Designing a minibinder against CutA

The target is the divalent-cation tolerance protein CutA from Myxococcota, or possibly one domain of it.

Target sequence: MSEPGLRVLLCTAPAEVAPTLARQLLEARLIACANLLPGARALYWWEGELQDEEEVLMLMETPSERAAEAIAALEQAHPYEVPKILGLDPHAVNGPYLEWLRTVTRASAG

The starting binder is a helical protein of 80 residues: SLEEEILELVKELIDQGRIEEVGQIFKDLVASGDPELRRIAARVLERASEEYGFPNENFRKAMPAIIEALREVYKKRGPQ

Predicted starting complex, target first:
């Protein structure tokens, strides 16, 4: 199978901001879609104490060539000082979705 | 409703370019720890983003101020 040419982005964000952050990236044509999964529990050590916080998991897709720009935009607009933004390369994608994804993330011809 | 009142106040402040006051409103809502006030903050921010859109000059200026104010609330939580 040929490489699919898209990147999956995972980002966690507070519920107060996640929908607006997704809208910002969509309006900028930097991502094709964002699925917002609430109720993600973040467990981690901080200053010697175990934290347990609730946030939203953002599942996003974009063409591979837009991924660096999308990550930079997420980082710039994110309310955390050190946000978690992960890029994943899928092994495969169905053709109609890839075609749609490229269409909706294409910068407008000017 | 309280959501509607806060939305109208936020819109008035955005229109007047009083972006630091907008940021403070969101900071106060989220820092309260009250689940309902936090939900109101989320809904007001989303509705404002829908009504203005990101190309809008006043909203473009307000959004970084809101984010910066919220960073002060989240800073003590450490990296995610």
């Amino acid at each position: 199978m040929s490489e699919p040419g898209l990147r999956v982005l995972l980002c966690t964000a507070p519920a107060e901001v996640a929908p607006t952050l997704a809208r910002q990236l969509l309006e900028a044509r930097l991502i094709a879609c964002a699925n917002l999964l609430p109720g993600a529990r973040a467990l981690y050590w901080w200053e010697g104490e175990l934290q347990d916080e609730e946030e939203v998991l953002m599942l996003m897709e974009t063409p591979s060539e837009r991924a660096a720009e999308a990550i930079a935009a997420l980082e710039q607009a994110h309310p955390y000082e050190v946000p978690k933004i992960l890029g994943l390369d899928p092994h495969a994608v169905n053709g109609p979705y890839l075609e749609w994804l490229r269409t909706v993330t294409r910068a407008s011809a000017g | 409703s309280l959501e509607e009142e806060i939305l109208e106040l936020v819109k008035e402040l955005i229109d007047q370019g009083r972006i630091e006051e907008v940021g403070q409103i969101f900071k106060d809502l989220v820092a309260s720890g009250d689940p309902e006030l936090r939900r109101i903050a989320a809904r007001v921010l989303e509705r404002a983003s829908e009504e203005y859109g990101f190309p809008n000059e006043n909203f473009r200026k307000a959004m970084p101020a809101i984010i910066e104010a919220l960073r002060e609330v989240y800073k003590k939580r450490g990296p995610q």

The site on the target includes a helix carrying P19, T20, L21, R23, Q24 and E27, the loop from P14 to V17 just before it, and a second stretch from E75 to V82. Nearby strands add Y44, W46, E53, E55 and K84.

All structures and binding effects here are computed rather than measured. Each design mutates the current lead, initially the starting binder, and is compared with it. Mutations always refer to the binder.

Design 1. What does A42R/R71I do?

Result: It scores far below the starting binder, with no reliable pose. In the lead, binder A42 in helix 3 rests against target E16, while binder R71 in helix 4 hydrogen-bonds to the backbone of target Q76 and H78 and lies against P79. Arginine may be too large for position 42, and isoleucine cannot make those hydrogen bonds. Either change could be responsible.

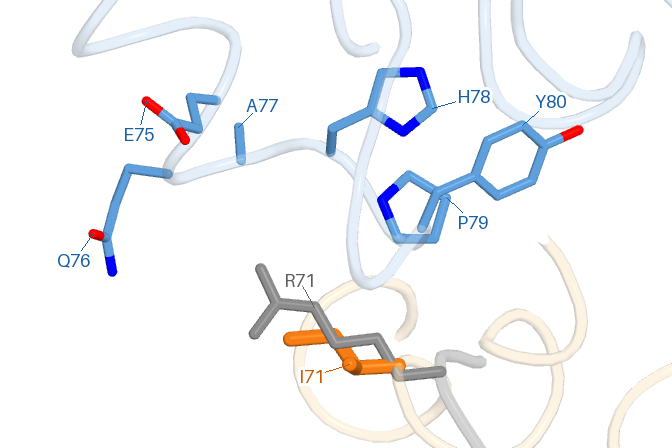
R71I beside target residues E75 to Y80, with the old side chain gray, the new one orange and the target's residues blue. These views use one predicted model apiece and draw its polar contacts as dashes; the text goes by what most predictions agree on, which may be fewer bonds.

Design 2. How does L45F/R71M fare?

Result: It is expected to be a much weaker binder, and the model cannot place it with confidence. Binder L45 in helix 3 sits against target T20, where a rigid ring may not fit. Methionine keeps much of the reach of binder R71 but lacks the guanidinium group that bonds to the target's backbone.

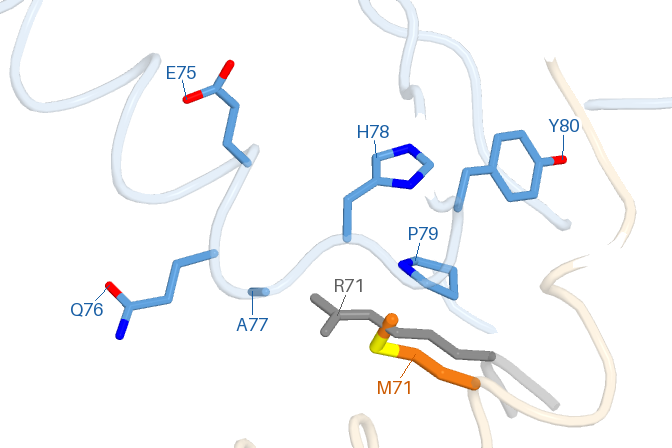
R71M shown with target residues E75 to Y80.

Design 3. What happens with R38K/R71G?

Result: The pair is predicted to impair binding severely, and no dependable pose emerges. Binder R38 in helix 3 touches target E16 and forms a salt bridge with it. Lysine preserves the charge, though with a different reach. Glycine removes the side chain at binder position 71 and may also loosen helix 4. Every change to R71 so far has come with a second mutation, so its own role remains open.

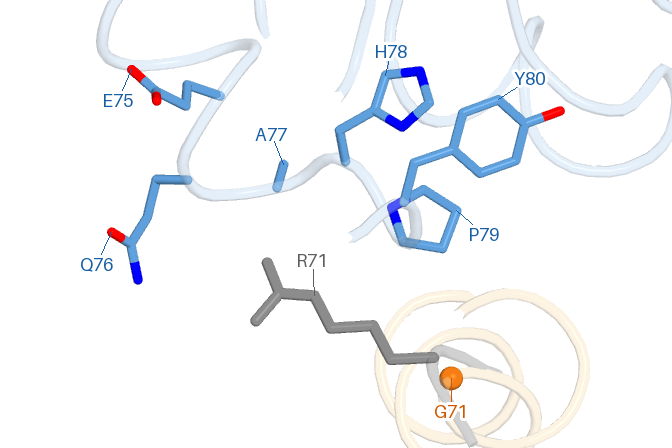
R71G next to target residues E75 to Y80.

Design 4. What is the effect of A42L alone?

Result: This mutation is predicted to be very harmful, leaving the pose uncertain. The methyl group of binder A42 lies directly against target E16. Leucine probably finds no room there and holds helix 3 away from the target's loop. Crowding would also fit the arginine tried in design 1.

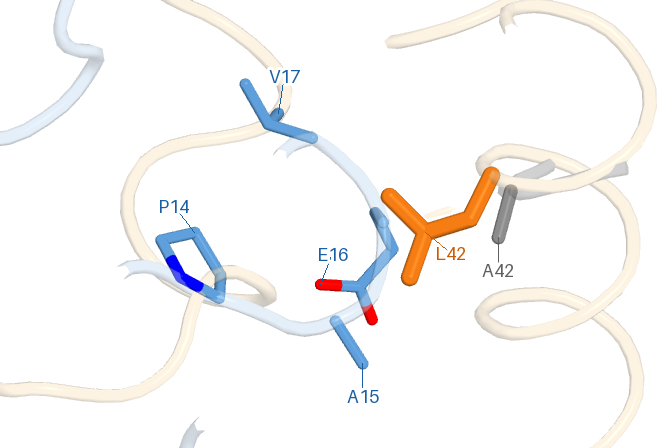
A42L laid onto the earlier design's pose, with target P14, A15, E16 and V17.

Design 5. How does F54E/Y74F compare with the lead?

Result: It comes out far behind in the prediction, without a trustworthy pose. Binder F54, in the loop after helix 3, covers target T20, R23 and Q24 and makes a backbone hydrogen bond to E27. Glutamate gives up that ring and brings negative charge near target E27. Binder Y74 in helix 4 lies against target P14, P79 and Y80 and hydrogen-bonds to E16. Phenylalanine keeps the ring but loses the hydroxyl. The two effects cannot be separated.

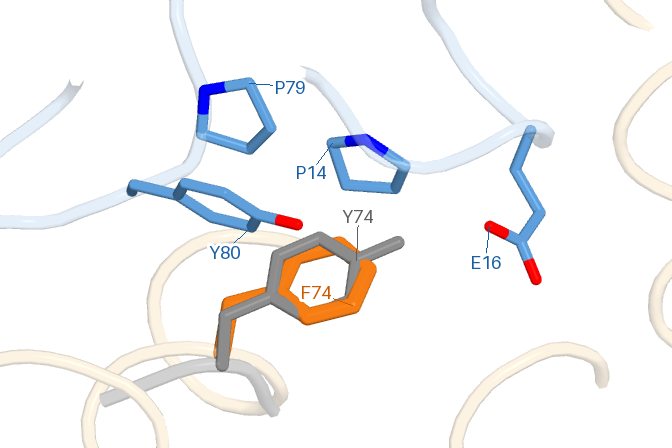
Y74F among target P14, E16, P79 and Y80.

Design 6. What does R38Y/M63K do?

Result: It scores far below the lead and has no convincing placement on the target. Tyrosine cannot replace the salt bridge from binder R38 to target E16. In helix 4, lysine puts a charge where the nonpolar binder M63 meets target T20, which may be costly if the spot is shielded from water.

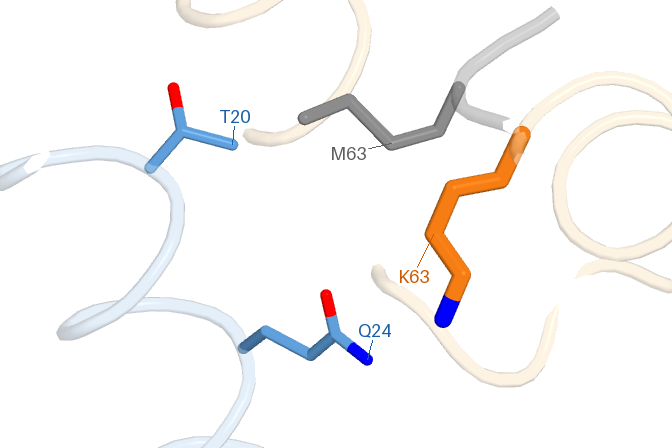
M63K near target T20 and Q24.

Design 7. What follows from G23A/P55A?

Result: The pair is predicted to improve binding, and this design becomes the current lead. The contacts do not explain why. Binder position 23 in helix 2 has no consistent target contact with either residue, and loop position 55 only grazes target E27 before and after. Binder R38 even loses its packing against target E16, though the salt bridge remains. Alanine suits a helix better than glycine, and removing proline frees the backbone, so the benefit may lie in the binder's own shape.

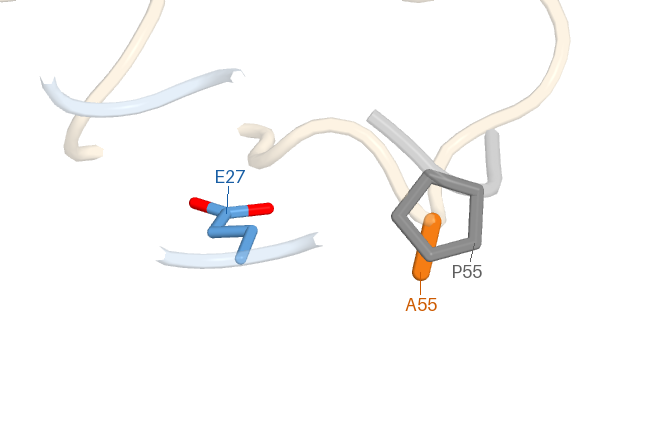
P55A beside target E27.

Design 8. How does G53Y/R71T fare?

Result: A much weaker binder is expected, and its pose is unresolved. Binder G53 is a loop residue just within reach of target E27, and tyrosine may be unable to adopt its backbone shape. Threonine is probably too short to replace this lead's hydrogen bond from binder R71 to the backbone of target H78.

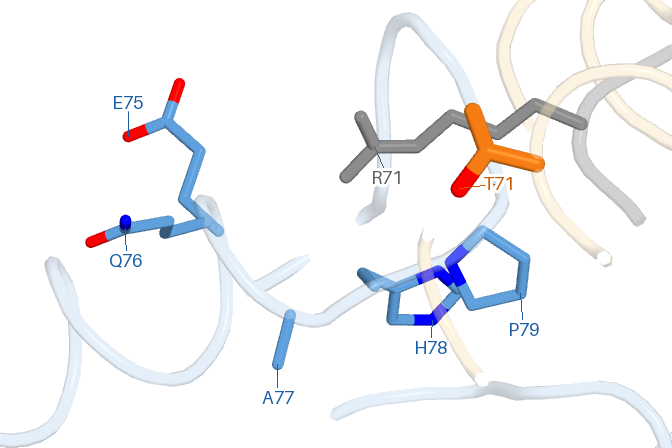
R71T with target residues E75 to P79.

Design 9. What is the effect of E50P?

Result: It falls far behind in the prediction, with no secure pose. Binder E50 in helix 3 lies against target R23 and forms a salt bridge with it. Proline removes the charge, but it also lacks the backbone NH that a helix needs. The cause may therefore be a distorted helix more than a missing salt bridge.

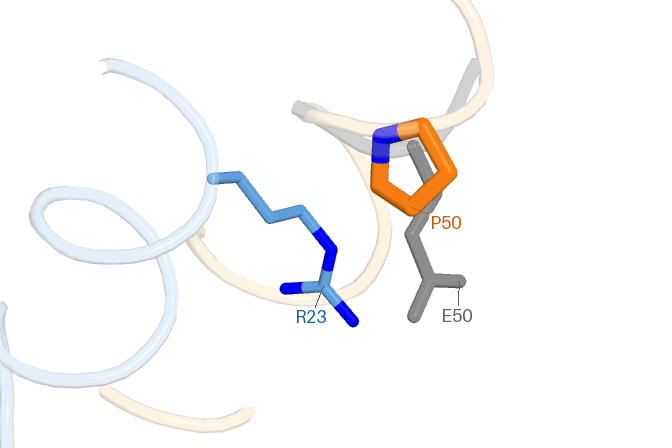
E50P next to target R23.

Design 10. What happens with E46H/I67A?

Result: Together they are predicted to be very harmful, and the model finds no reliable arrangement. Binder E46 in helix 3 touches target P19, and histidine changes both its shape and its charge. Binder I67 in helix 4 contacts target V17 and P79, so alanine probably leaves a gap between these nonpolar side chains.

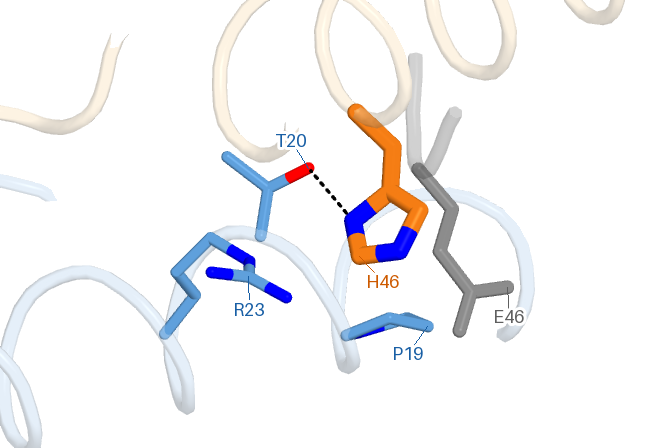
E46H near target P19, T20 and R23.

Design 11. How does L70H compare with the lead?

Result: It scores far lower. Binder L70 in helix 4 only brushes target V17. Histidine makes fuller contact with that valine, but binder V30 in helix 2 loses its contact with target E16. A polar ring may sit poorly here or disturb the packing of the binder's helices. A closer contact need not mean better predicted binding.

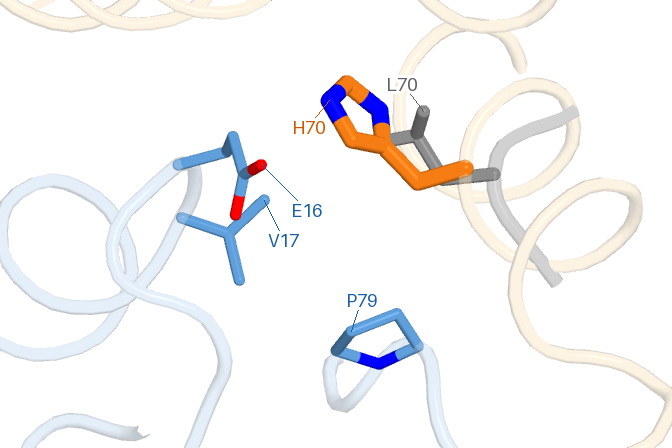
L70H with target E16, V17 and P79.

Design 12. What does E46D/E50R do?

Result: It is expected to be a stronger binder and takes over as the current lead, retaining G23A/P55A. Binder D46 still touches target P19 and now forms a salt bridge with target R23, a role previously held by binder E50. Binder R50 lies against target R23 despite their like charges, and binder S49 gains a hydrogen bond to target T20. The new polar contacts may outweigh the repulsion, but neither mutation can be credited alone. Losing the glutamate at position 50 is tolerable in this setting, which supports the helix explanation for E50P.

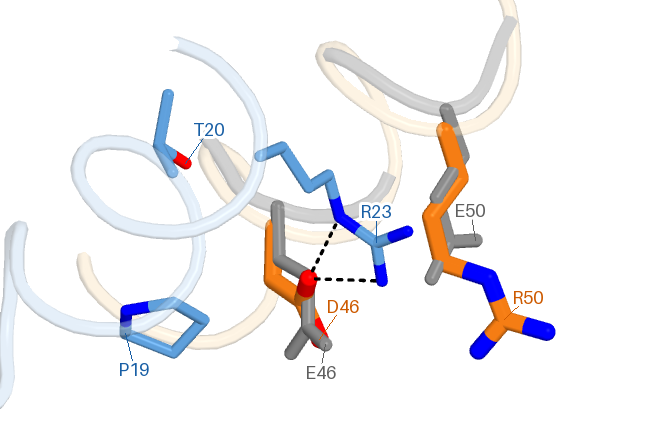
E46D/E50R facing target P19, T20 and R23.

Design 13. How does M63L/G78L fare?

Result: It comes out behind in the prediction, and the lead is unchanged. Binder L63 keeps the contact with target T20 and adds Q24. In the binder's tail, G78 only grazes target W46, whereas L78 lies against Y44 and W46. Binder R71 also gains a hydrogen bond to the backbone of target Y80. However, binder S49 loses its packing against target T20 and its hydrogen bonds to T20 and R23. The added contacts may come at the price of shifting helix 3.

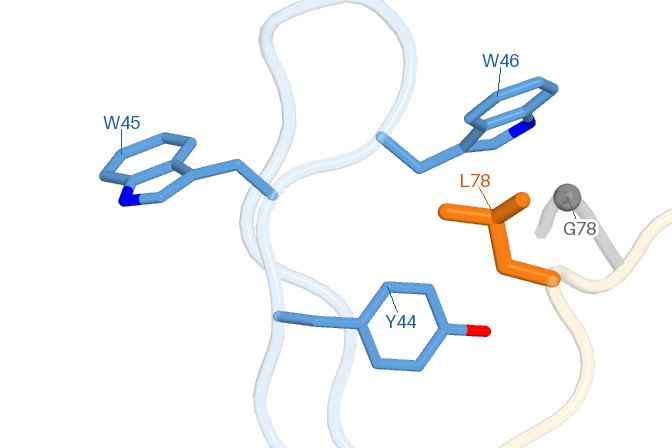
G78L beside target Y44, W45 and W46.

Design 14. What is the effect of R71I alone?

Result: It is predicted to impair binding severely, and the pose becomes uncertain. This isolates a position previously changed only in pairs, and shows that the substitution suffices for a large predicted loss. In this lead, the only steady contact of binder R71 is packing against target P79, though earlier models also show backbone hydrogen bonds. A long side chain with a hydrogen-bonding tip probably suits this spot, consistent with the methionine, glycine and threonine designs.

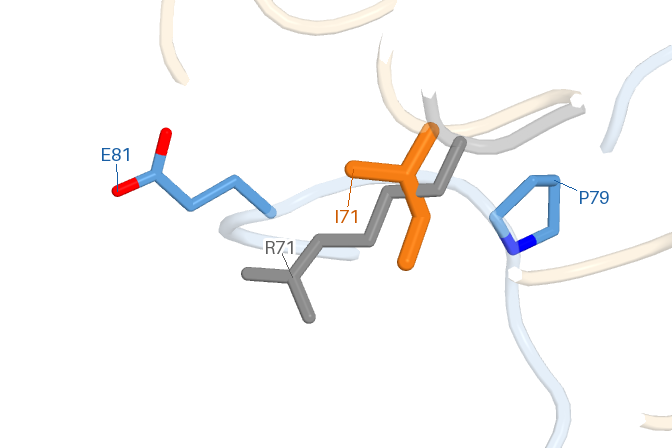
R71I near target P79 and E81.

Design 15. What happens with R38E/Y74M?

Result: It scores far below the lead. The salt bridge from binder R38 to target E16 gives way to neighboring negative charges. Binder M74 still touches target P14 and P79, but loses the tyrosine's contact with Y80 and its hydrogen bond to E16. Both mutations remove a polar partner of target E16, which plausibly explains the drop.

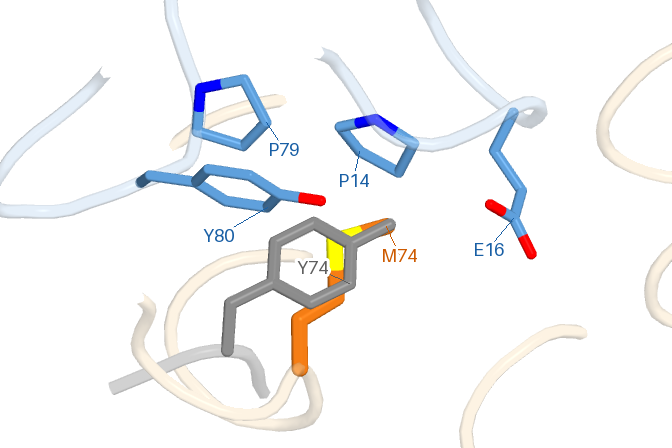
Y74M among target P14, E16, P79 and Y80.

Design 16. What follows from A23G/D46E?

Result: These two returns to starting residues are predicted to be harmful, so A23 and D46 stay. Binder position 23 again makes no consistent target contact. Binder E46 touches target P19 but lacks the aspartate's salt bridge to target R23, and binder S49 loses its hydrogen bonds to target T20 and R23. The shorter acid may organize this patch better, although glycine could also be destabilizing helix 2.

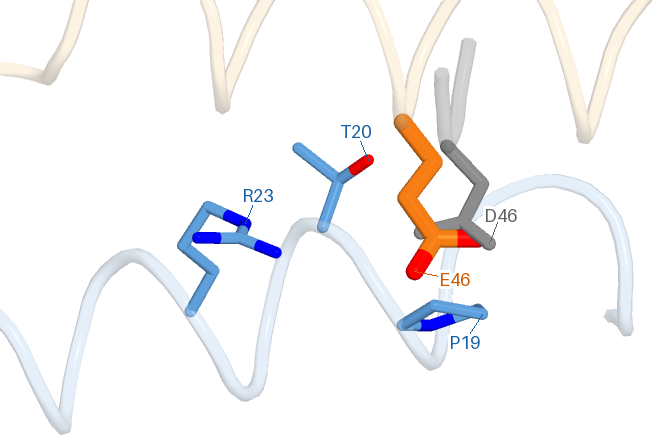
D46E with target P19, T20 and R23.

Design 17. How does V30S/Q80I compare with the lead?

Result: It is expected to be a much weaker binder. In helix 2, binder S30 replaces the valine's packing against target E16 with a hydrogen bond. At the end of the chain, binder Q80 lies against target Y80, whereas I80 merely skims V82. Binder I67 gains contact with target A77, and binder K76 gains a backbone hydrogen bond to target W46. These gains apparently do not make up for the loss of the valine, the glutamine or both.

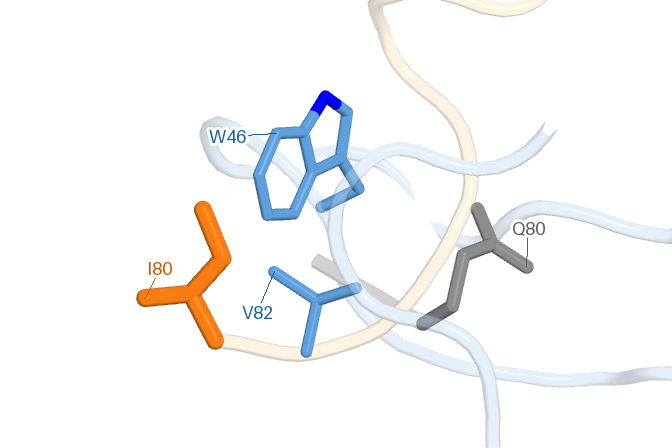
Q80I near target W46 and V82, with the old binder laid onto the new pose.

Design 18. What does F59L/Q80I do?

Result: It comes out far behind in the prediction. Binder F59 in helix 4 lightly touches target T20, while L59 has no steady target contact. Binder I80 leaves target Y80 for W46, and binder I67 again reaches target A77. Binder S49 loses its packing against target T20 and its hydrogen bond to R23. Q80I is shared with the previous design, which makes it suspect, but it is never tested alone.

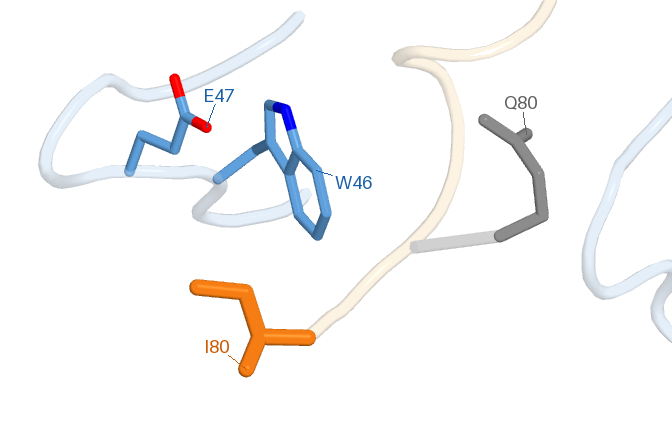
Q80I beside target W46 and E47, with the old binder laid onto the new pose.

Design 19. What is the effect of M63F?

Result: It is predicted to be helpful, and the design becomes the current lead. Binder M63 touches only target T20, whereas F63 spreads across V17, T20, L21 and Q24. Binder F59 also settles against target T20. The broad nonpolar ring probably fills this surface more completely than methionine or leucine, without the charge that lysine brings.

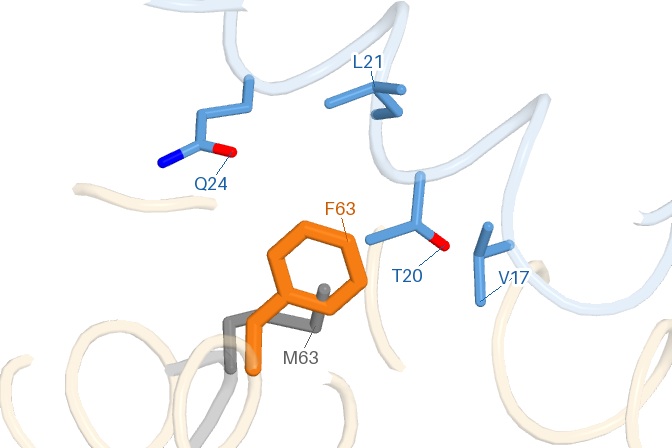
M63F against target V17, T20, L21 and Q24.

This last design is the best overall. It carries G23A/E46D/E50R/P55A/M63F, scores far above the starting binder and has a confidently predicted interface.

Final sequence: SLEEEILELVKELIDQGRIEEVAQIFKDLVASGDPELRRIAARVLDRASREYGFANENFRKAFPAIIEALREVYKKRGPQ

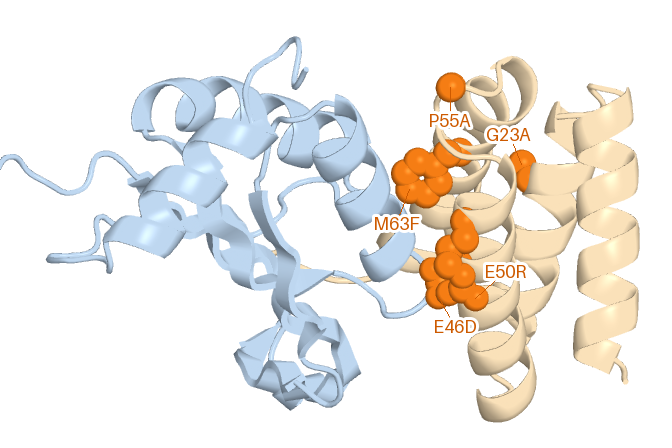
The whole final complex, with the target pale blue, the binder pale orange and the side chains that differ from the start as orange spheres.

What does this target want from a binder? The predictions favor nonpolar cover for target V17, T20, L21 and Q24, supplied by binder L45, F54, F59, F63 and I67. The phenylalanine at position 63 has the most direct support. Around target E16, they favor a small binder residue at 42, valine at 30, a positive R38 and the hydrogen-bonding Y74. They also favor keeping binder R71, which in the final model lies against target P79 and bonds to the backbone of Q76 and H78.

Near target P19 and R23, the favored binder combination is D46, S49 and R50. The D46 salt bridge is absent from the final model, while the S49 hydrogen bond to target R23 persists, so that salt bridge should not be treated as essential. The favored tail stays polar: binder R77 forms salt bridges with target E53 and E55, and binder Q80 hydrogen-bonds to target Y44. Binder A23 and A55 may help through the fold.

The predictions argue most directly against bulk at binder position 42, proline at 50, histidine at 70 and isoleucine at 71. Paired mutations also suggest avoiding negative charge at 38, lysine at 63, loss of the tyrosine at 74 and isoleucine at 80. Above all, they favor additions that leave the existing contacts around target E16 and T20 in place.